Side-chain swaps in a nanobody against YcgR

The target was the flagellar brake protein YcgR from Thauera aminoaromatica. The site combined a stretch of loop with neighbouring strands. All structures and outcomes described here were computed, not measured.

Target sequence: MAELSTPSPASPAPLDGGRGDELEKFTLRGARQILQLLQDLITHRGLITAHTGGGHSFMTAVLKVDEERGRVVLDPSPDPQANRRALAAPRLTCVTQLDGIRIQFPLVGLGEGQDKGRPALFAPLPAEMLRLQRREFYRLQVPLAHELSCLLKAEDLARKPVEVSARVIDIGAGGVAVVVPTGAAEFVIGGTLPACRLALPDGEPIELDLEVRNLNRQTQRNGTEQLRVGLRFAALPRAADTRIQRYIFKTERALNAKARGGL

Starting nanobody: DVQLVESGGGLVQAGGSLRLSCAASGFTFSSYAMYWGRQAPGKGREWVSGISSGGGSTAYASSVKGRFTISRDNAKNTLYLQMNNLKPEDTALYYCAKQTYEWGTFPYWGQGTQVTVSS

Backbone model:
């Protein structure tokens, strides 16, 4: 299997920079969207190929987003020559994937420094990020009136099985985001929750396996702490996929919503 | 101050085993999910394994599943990684990390312990 579609340092795929009307619709320019996408890369520990030009590249990751200073912090290469090329490059073209979606963004003004006593690379936040979805996903914001829920089969602090009914806040072909009370169950990024049950309005709940992709704490107006859990469908059966997509299409039509890029 | 101190690395032959430890201080260890990551020469950091705060939920990268076991002892504030059937591609600097729950913050990572697997 010497197919060159698999990226490698010795055989980089050609890069298309800033072209085409079709790419424009996948280009994120909003500061909040960019910050959220960078945070998703941090959460999923996305490996990034950073292209410095002349066929050279190195592997890195986004370690941190410093919103107050408007900059991103990158993992330096253990190869000093790679770091020197990156610092000398007028532009760093970063390419990665997040859940099968190609992410691409430029960094300019790369600098070297330290982050809490560790070597790091710094750059201003990118002004744009390309999120090129090979299979476009639409993420429906679930209307409150639907009271969509997902029964999560997880474990508590005592390592005992617990079932948690979690409110679904968004749903797409690839997963859901839910909210649960803080401390209701134990979650770890990468953990699998088998045999969960997604309750749709028009039939029996769907049994499906879920994978934890992100965890964020949220404070409600009343001071109550909740955990937002991003969940991916793992090995979704075709019948379940059909029912989820039917729900999305029916709800879209009822809301008169336009199609959106997947999230 | 949060401190994570890894130990137990070393040189080992392929097929061998090592047990890594991560001593944690400066925070309530039992309240946080913990992770192991690694960084091979010339590569970026790679997530290896994670364990929930109570230890009941674990996760592994596909490259190590079935060979590595993450565990924790909350009474000793210590995280462990048992590594069996080691391969040369497991050669890396291994570090533990503490979960953060605020967006825009990094997991807090230790300095790491070197594991070298010879053929």
């Amino acid at each position: 299997m010497a197919e060159l579609s698999t990226p490698s340092p010795a055989s980089p795929a050609p890069l298309d920079g800033g072209r085409g009307d079709e790419l424009e619709k996948f280009t994120l320019r909003g500061a909040r969207q960019i910050l959220q996408l960078l945070q998703d890369l941090i959460t999923h520990r996305g490996l990034i190929t950073a292209h410095t030009g002349g066929g050279h590249s190195f592997m890195t990751a986004v370690l941190k987003v410093d919103e107050e200073r408007g900059r991103v912090v990158l993992d330096p290469s253990p190869d000093p020559q790679a770091n020197r090329r990156a610092l000398a490059a007028p532009r760093l073209t970063c390419v990665t994937q997040l859940d099968g979606i190609r992410i691409q963004f430029p960094l300019v003004g790369l600098g070297e420094g330290q982050d809490k006593g560790r070597p790091a690379l710094f750059a201003p936040l990118p002004a744009e990020m390309l999120r090129l979805q090979r299979r476009e996903f639409y993420r429906l914001q679930v209307p409150l009136a639907h009271e969509l829920s997902c029964l999560l089969k997880a474990e508590d602090l005592a390592r005992k099985p617990v079932e948690v009914s979690a409110r679904v806040i968004d749903i797409g072909a690839g997963g859901v985001a839910v909210v649960v009370p803080t401390g209701a169950a134990e979650f770890v990024i990468g953990g699998t929750l088998p045999a969960c049950r997604l309750a749709l309005p028009d039939g029996e709940p769907i049994e499906l396996d879920l994978e934890v992709r992100n965890l964020n704490r949220q404070t409600q107006r009343n001071g109550t702490e909740q955990l937002r859990v991003g969940l991916r469908f793992a090995a979704l059966p075709r019948a379940a996929d059909t029912r989820i997509q039917r729900y999305i299409f029916k709800t879209e039509r009822a809301l008169n919503a336009k199609a959106r890029g997947g999230l | 101050d949060v401190q994570l101190v890894e130990s137990g690395g070393g040189l080992v032959q392929a097929g061998g085993s090592l047990r890594l430890s991560c001593a944690a201080s400066g925070f309530t260890f039992s309240s946080y999910a913990m992770y192991w990551g690694r960084q091979a020469p010339g590569k970026g950091r790679e997530w290896v394994s994670g364990i929930s705060s109570g230890g009941g939920s674990t996760a592994y990268a596909s490259s190590v599943k079935g060979r590595f076991t993450i565990s924790r002892d909350n009474a000793k504030n210590t995280l462990y990684l048992q590594m069996n059937n080691l391969k040369p591609e497991d050669t890396a600097l291994y570090y533990c990390a503490k979960q953060t729950y605020e967006w825009g913050t990094f997991p807090y990572w230790g300095q790491g312990t070197q594991v070298t697997v010879s053929s």

Numbering ran sequentially along each chain, not by an antibody scheme. Initially, binder Tyr35 lay against target Val188 and Ile189 and hydrogen-bonded to the Ile189 backbone. CDR2 hydrogen-bonded to target Glu186, while CDR3 Tyr101 rested on target Leu215, Arg217 and Leu227. Each round altered the baseline, the best design so far.

1. The CDR3 swaps p.Thr100Asp + p.Glu102Tyr were predicted to be far better than the start, and became the baseline. Neither old residue had held a steady contact. Asp100 grazed target Leu215, while Tyr102 packed against target His51 and Thr93, its backbone hydrogen-bonding to Arg102 and Gln104. The pose shifted, engaging binder Phe106 and Trp109. Added packing may have helped, but neither swap was tested alone.

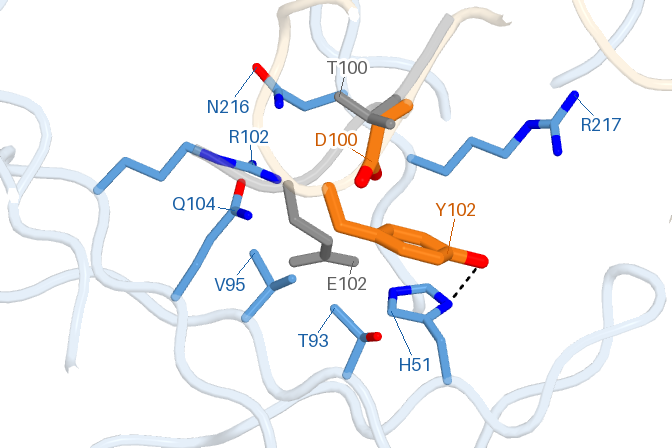
The p.Thr100Asp + p.Glu102Tyr swaps near target His51, Thr93 and Gln104, with old side chains gray, new ones orange and target residues blue. Only one of the repeated predictions is pictured each time, with dashes for its possible hydrogen bonds; only those that persist from model to model count as bonds in the text.

2. Versus the baseline, p.Tyr35Val + p.Thr105Trp was predicted to be a far weaker binder. No reliable pose emerged. Valine lacked the ring and hydroxyl with which CDR1 Tyr35 had held target Val188 and Ile189, a plausible cause, although extra bulk where Thr105 had skimmed target Leu23 could also have mattered.

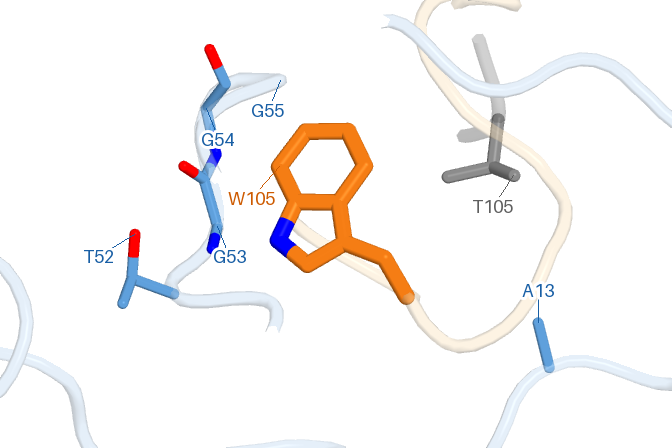
The p.Thr105Trp swap with target Ala13 and Thr52, the old binder overlaid on the new pose.

3. Once p.Tyr102Glu + p.Pro107Asp was introduced, the modelled interaction weakened greatly, and the binder could not be placed with confidence. Tyr102 had rested on target His51 and Thr93, and Pro107 on target Pro12. Trading both rings for carboxylates may have cost packing and loop rigidity.

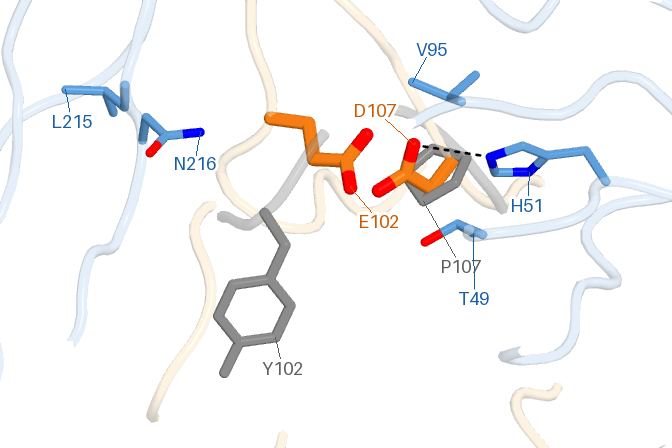
The p.Tyr102Glu + p.Pro107Asp swaps with target His51, Leu215 and Asn216.

4. For p.Gly104Phe + p.Pro107Met, the prediction was worse than for the baseline. Gly104 had made only glancing contacts, whereas Phe104 pressed against target Leu23, Gln104, Leu130 and Leu132. Met107 kept proline's contact with target Pro12. However, the pose shifted, parting binder Phe106 from target Leu15 and Ile189, and binder Trp109 from target Ala13. These losses perhaps outweighed the new packing.

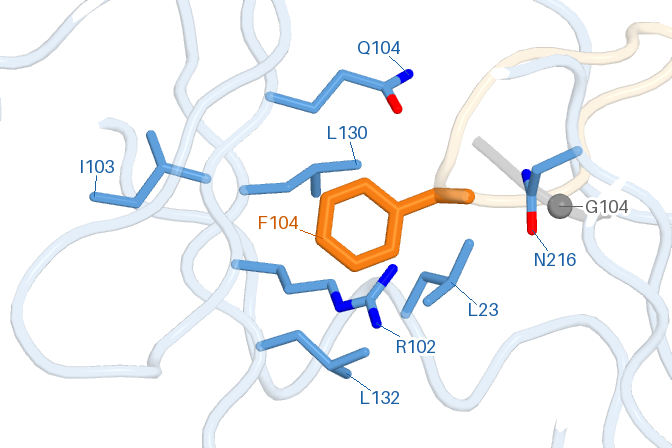
The p.Gly104Phe swap with target Leu23, Gln104, Leu130 and Leu132.

5. Against the baseline, p.Tyr102Glu + p.Thr105Asp was expected to bind more strongly, and both swaps were kept. In a shifted pose, position 102 exchanged its earlier contacts for a backbone hydrogen bond to target Asn216. Position 105 left target Leu23 and brushed Arg134 and Ile189. Attraction between aspartate and arginine was conceivable, but these sparse contacts did not explain the gain. Since Glu102 was acceptable here, suspicion for round 3 fell on Asp107.

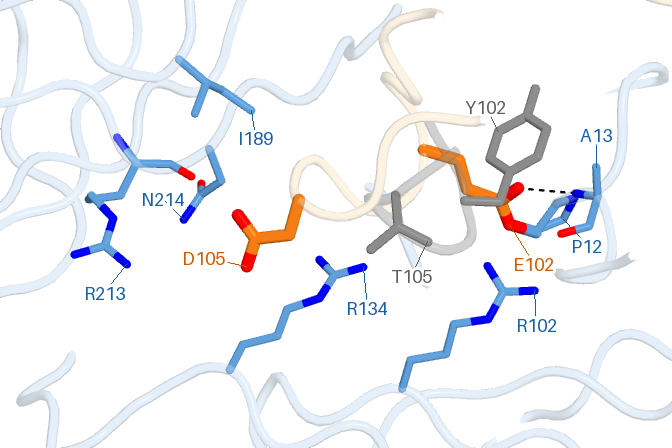
The p.Tyr102Glu + p.Thr105Asp swaps with target Arg102, Arg134 and Ile189.

6. With p.Asp105Gln in place, the computed interaction persisted essentially unaltered, and the baseline stood. Glutamine hydrogen-bonded to target Arg134, which aspartate had only grazed. A negative charge therefore seemed unnecessary here.

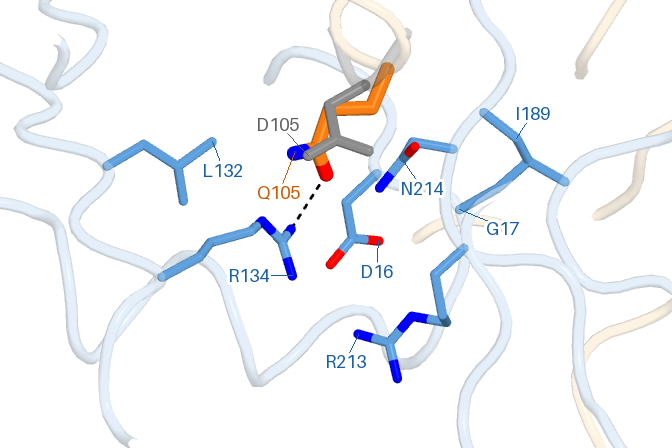
The p.Asp105Gln swap with target Arg134 and Ile189.

7. The prediction for p.Ala33Val + p.Tyr35Phe + p.Ser52Tyr was far worse than for the baseline, with no dependable pose. Ala33 had sat lightly against target Phe187 and Val188, and Ser52 had hydrogen-bonded to target Glu186, so larger residues may have crowded this loop. Phe35 also lacked the hydroxyl that had reached the target's Ile189 backbone. The three effects could not be separated.

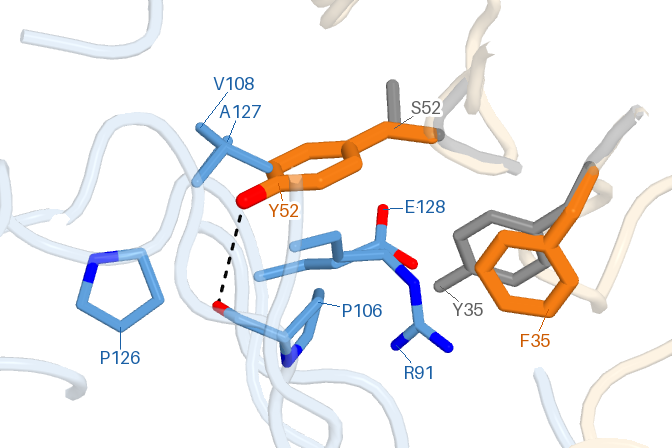
The p.Tyr35Phe + p.Ser52Tyr swaps with target Arg91, Pro106 and Glu128, the old binder overlaid on the new pose.

8. Versus the baseline, p.Asp105Thr + p.Tyr108Ile was modelled as about an equally good binder, and was not retained. Position 105 traded its faint contacts for packing against target Asp16, and position 108 had no steady partner before or after. Binder Gln99 gained a hydrogen bond to the target's Leu215 backbone while binder Trp103 left target Gln97, so gains and losses may have cancelled.

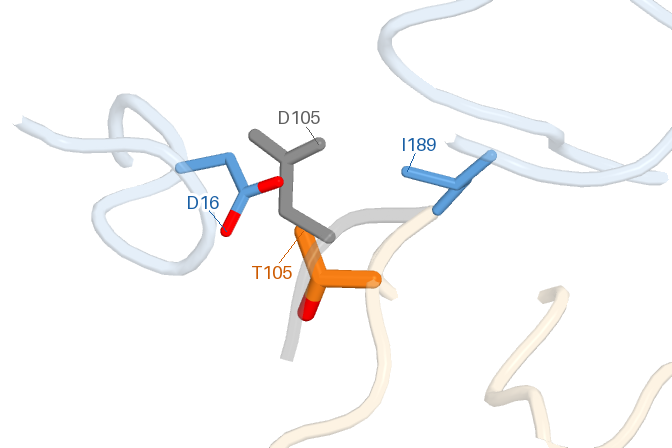
The p.Asp105Thr swap with target Asp16 and Ile189.

9. Once p.Gln99Thr + p.Asp105Thr was introduced, predicted binding weakened sharply. The binder took a different pose, with Thr105 hydrogen-bonding to target Arg102. Gln99 had lain against target Leu215, but the shorter, branched Thr99 found no lasting contact. Because Thr105 had been tolerated in round 8, losing Gln99 was the likelier cause.

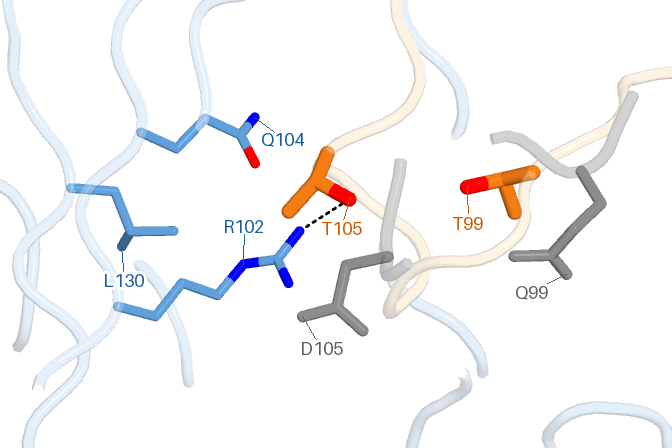
The p.Gln99Thr + p.Asp105Thr swaps with target Arg102, Gln104 and Leu130.

10. The swap p.Asp105Tyr was computed to be roughly equivalent to the baseline, which stayed. Where aspartate had scarcely made contact, tyrosine lay against target Ala2, Leu23 and Arg134 and hydrogen-bonded to Glu22 and the Glu3 backbone. Binder Gly104, however, lost its backbone hydrogen bond with target Leu215, possibly offsetting those additions.

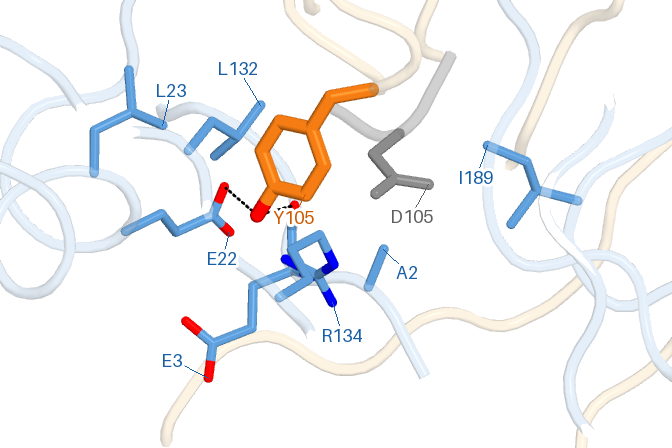
The p.Asp105Tyr swap with target Glu3, Glu22, Leu23 and Arg134.

11. Compared with the baseline, p.Asp105Thr + p.Pro107Ser was predicted to be the stronger binder, and replaced it. Thr105, like aspartate, met the target only lightly. Ser107 skimmed target Ala13, Pro14 and Leu15, whereas proline had no steady partner. As the pose shifted, binder Gln99 hydrogen-bonded to the target's Leu215 backbone, and binder Trp103 left target Gln97 for Leu15 and Leu132. Removing proline's constraint may have let CDR3 settle, though serine was not tested alone.

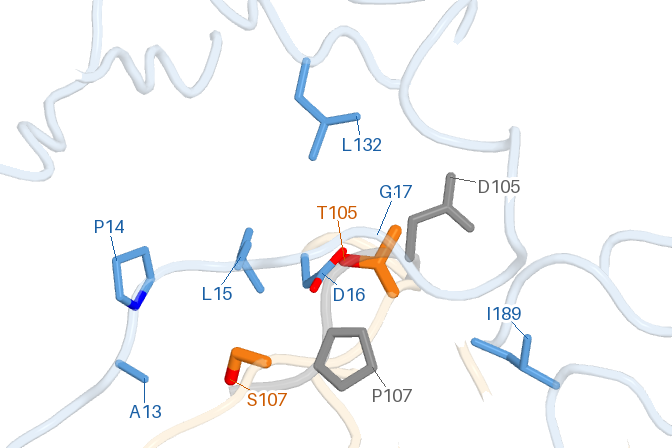
The p.Asp105Thr + p.Pro107Ser swaps with target Ala13, Pro14, Leu15 and Ile189.

12. After p.Asp100Glu + p.Glu102Pro + p.Ser107Pro was introduced, the modelled interaction weakened greatly, leaving no trustworthy pose. Asp100 and Ser107 had made only light contacts, but the Glu102 backbone had hydrogen-bonded to target Asn216. Proline, rigid and lacking an amide hydrogen, may have disrupted that arrangement, although the other swaps could have contributed.

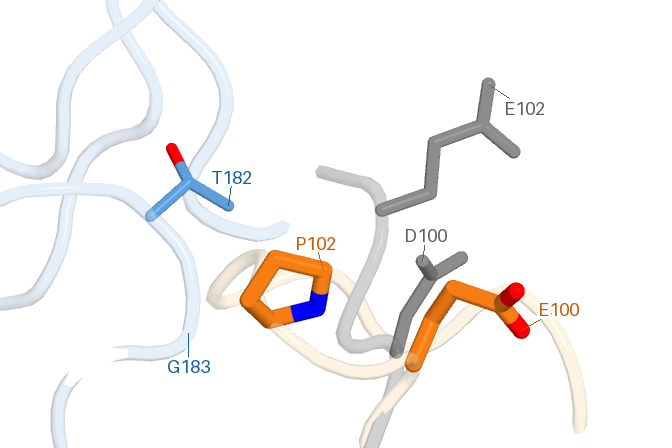
The p.Asp100Glu + p.Glu102Pro swaps with target Thr182 and Gly183, the old binder overlaid on the new pose.

13. For the CDR2 swap p.Thr58Glu, the prediction about matched the baseline, and threonine was kept. Glu58 turned a glancing contact with target Arg159 into a salt bridge, while binder Trp103 left target Leu15 and Leu132 for Gln104. That rearrangement, or the cost of stripping water from two charges, may have absorbed any benefit.

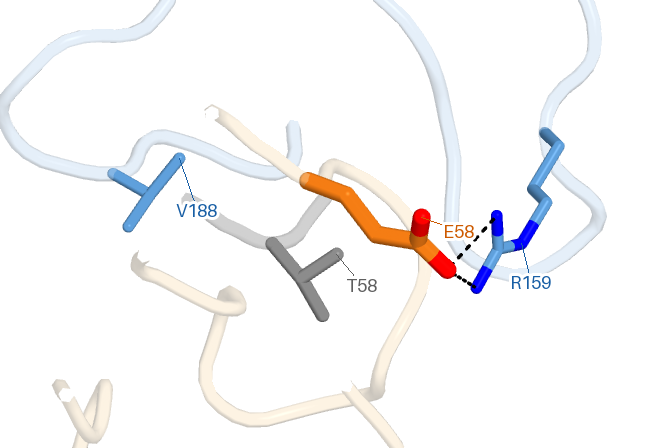
The p.Thr58Glu swap with target Arg159 and Val188.

14. Versus the baseline, p.Ser107Asp + p.Tyr108Ser was expected to be the weaker binder. Position 107 moved from the target's N-terminal loop to its Gly54, and Ser108 lost tyrosine's packing against target Asp16. Binder Gln99 and Trp103 also lost contacts. As in round 3, aspartate at 107 may have been unsuitable, though it was never tested alone.

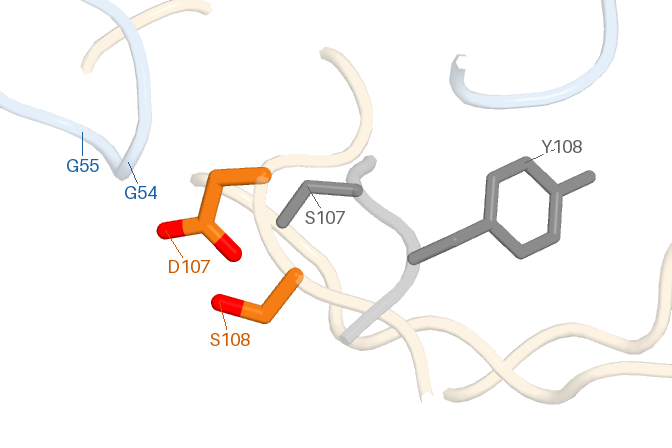
The p.Ser107Asp + p.Tyr108Ser swaps with target Gly54 and Gly55.

The best design came from round 11. It differed from the start only by p.Thr100Asp + p.Pro107Ser, yet was predicted to be far better, with a confidently modelled interface.

Final nanobody: DVQLVESGGGLVQAGGSLRLSCAASGFTFSSYAMYWGRQAPGKGREWVSGISSGGGSTAYASSVKGRFTISRDNAKNTLYLQMNNLKPEDTALYYCAKQDYEWGTFSYWGQGTQVTVSS

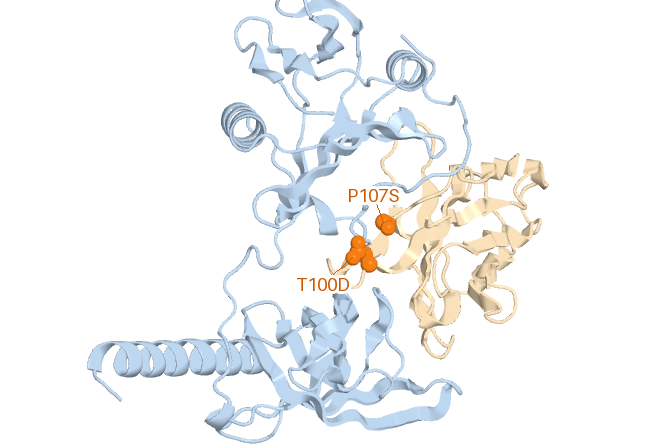
The final complex, with the target pale blue, the binder pale orange and the side chains changed from the start as orange spheres.

The predictions favored a binder that held two patches. At the target's Glu186 to Gly190 loop, they favored tyrosine at binder position 35, framework Trp47 against target Gly190, and small CDR2 residues hydrogen-bonding to target Glu186. Along target Leu215 to Arg217, they favored the binder's long, polar Gln99, aromatic Tyr101, and backbone hydrogen bonds from Tyr101, Glu102 and Gly104. Binder Trp103 and Phe106 added hydrophobic packing. Asp100 and Ser107 were favored together despite little direct contact, while position 105 accepted varied chemistry. The changes to avoid, all inferred from combined swaps, were replacing Tyr35, shortening Gln99, adding bulk at 33, 52 or 104, and placing proline at 102 or aspartate at 107.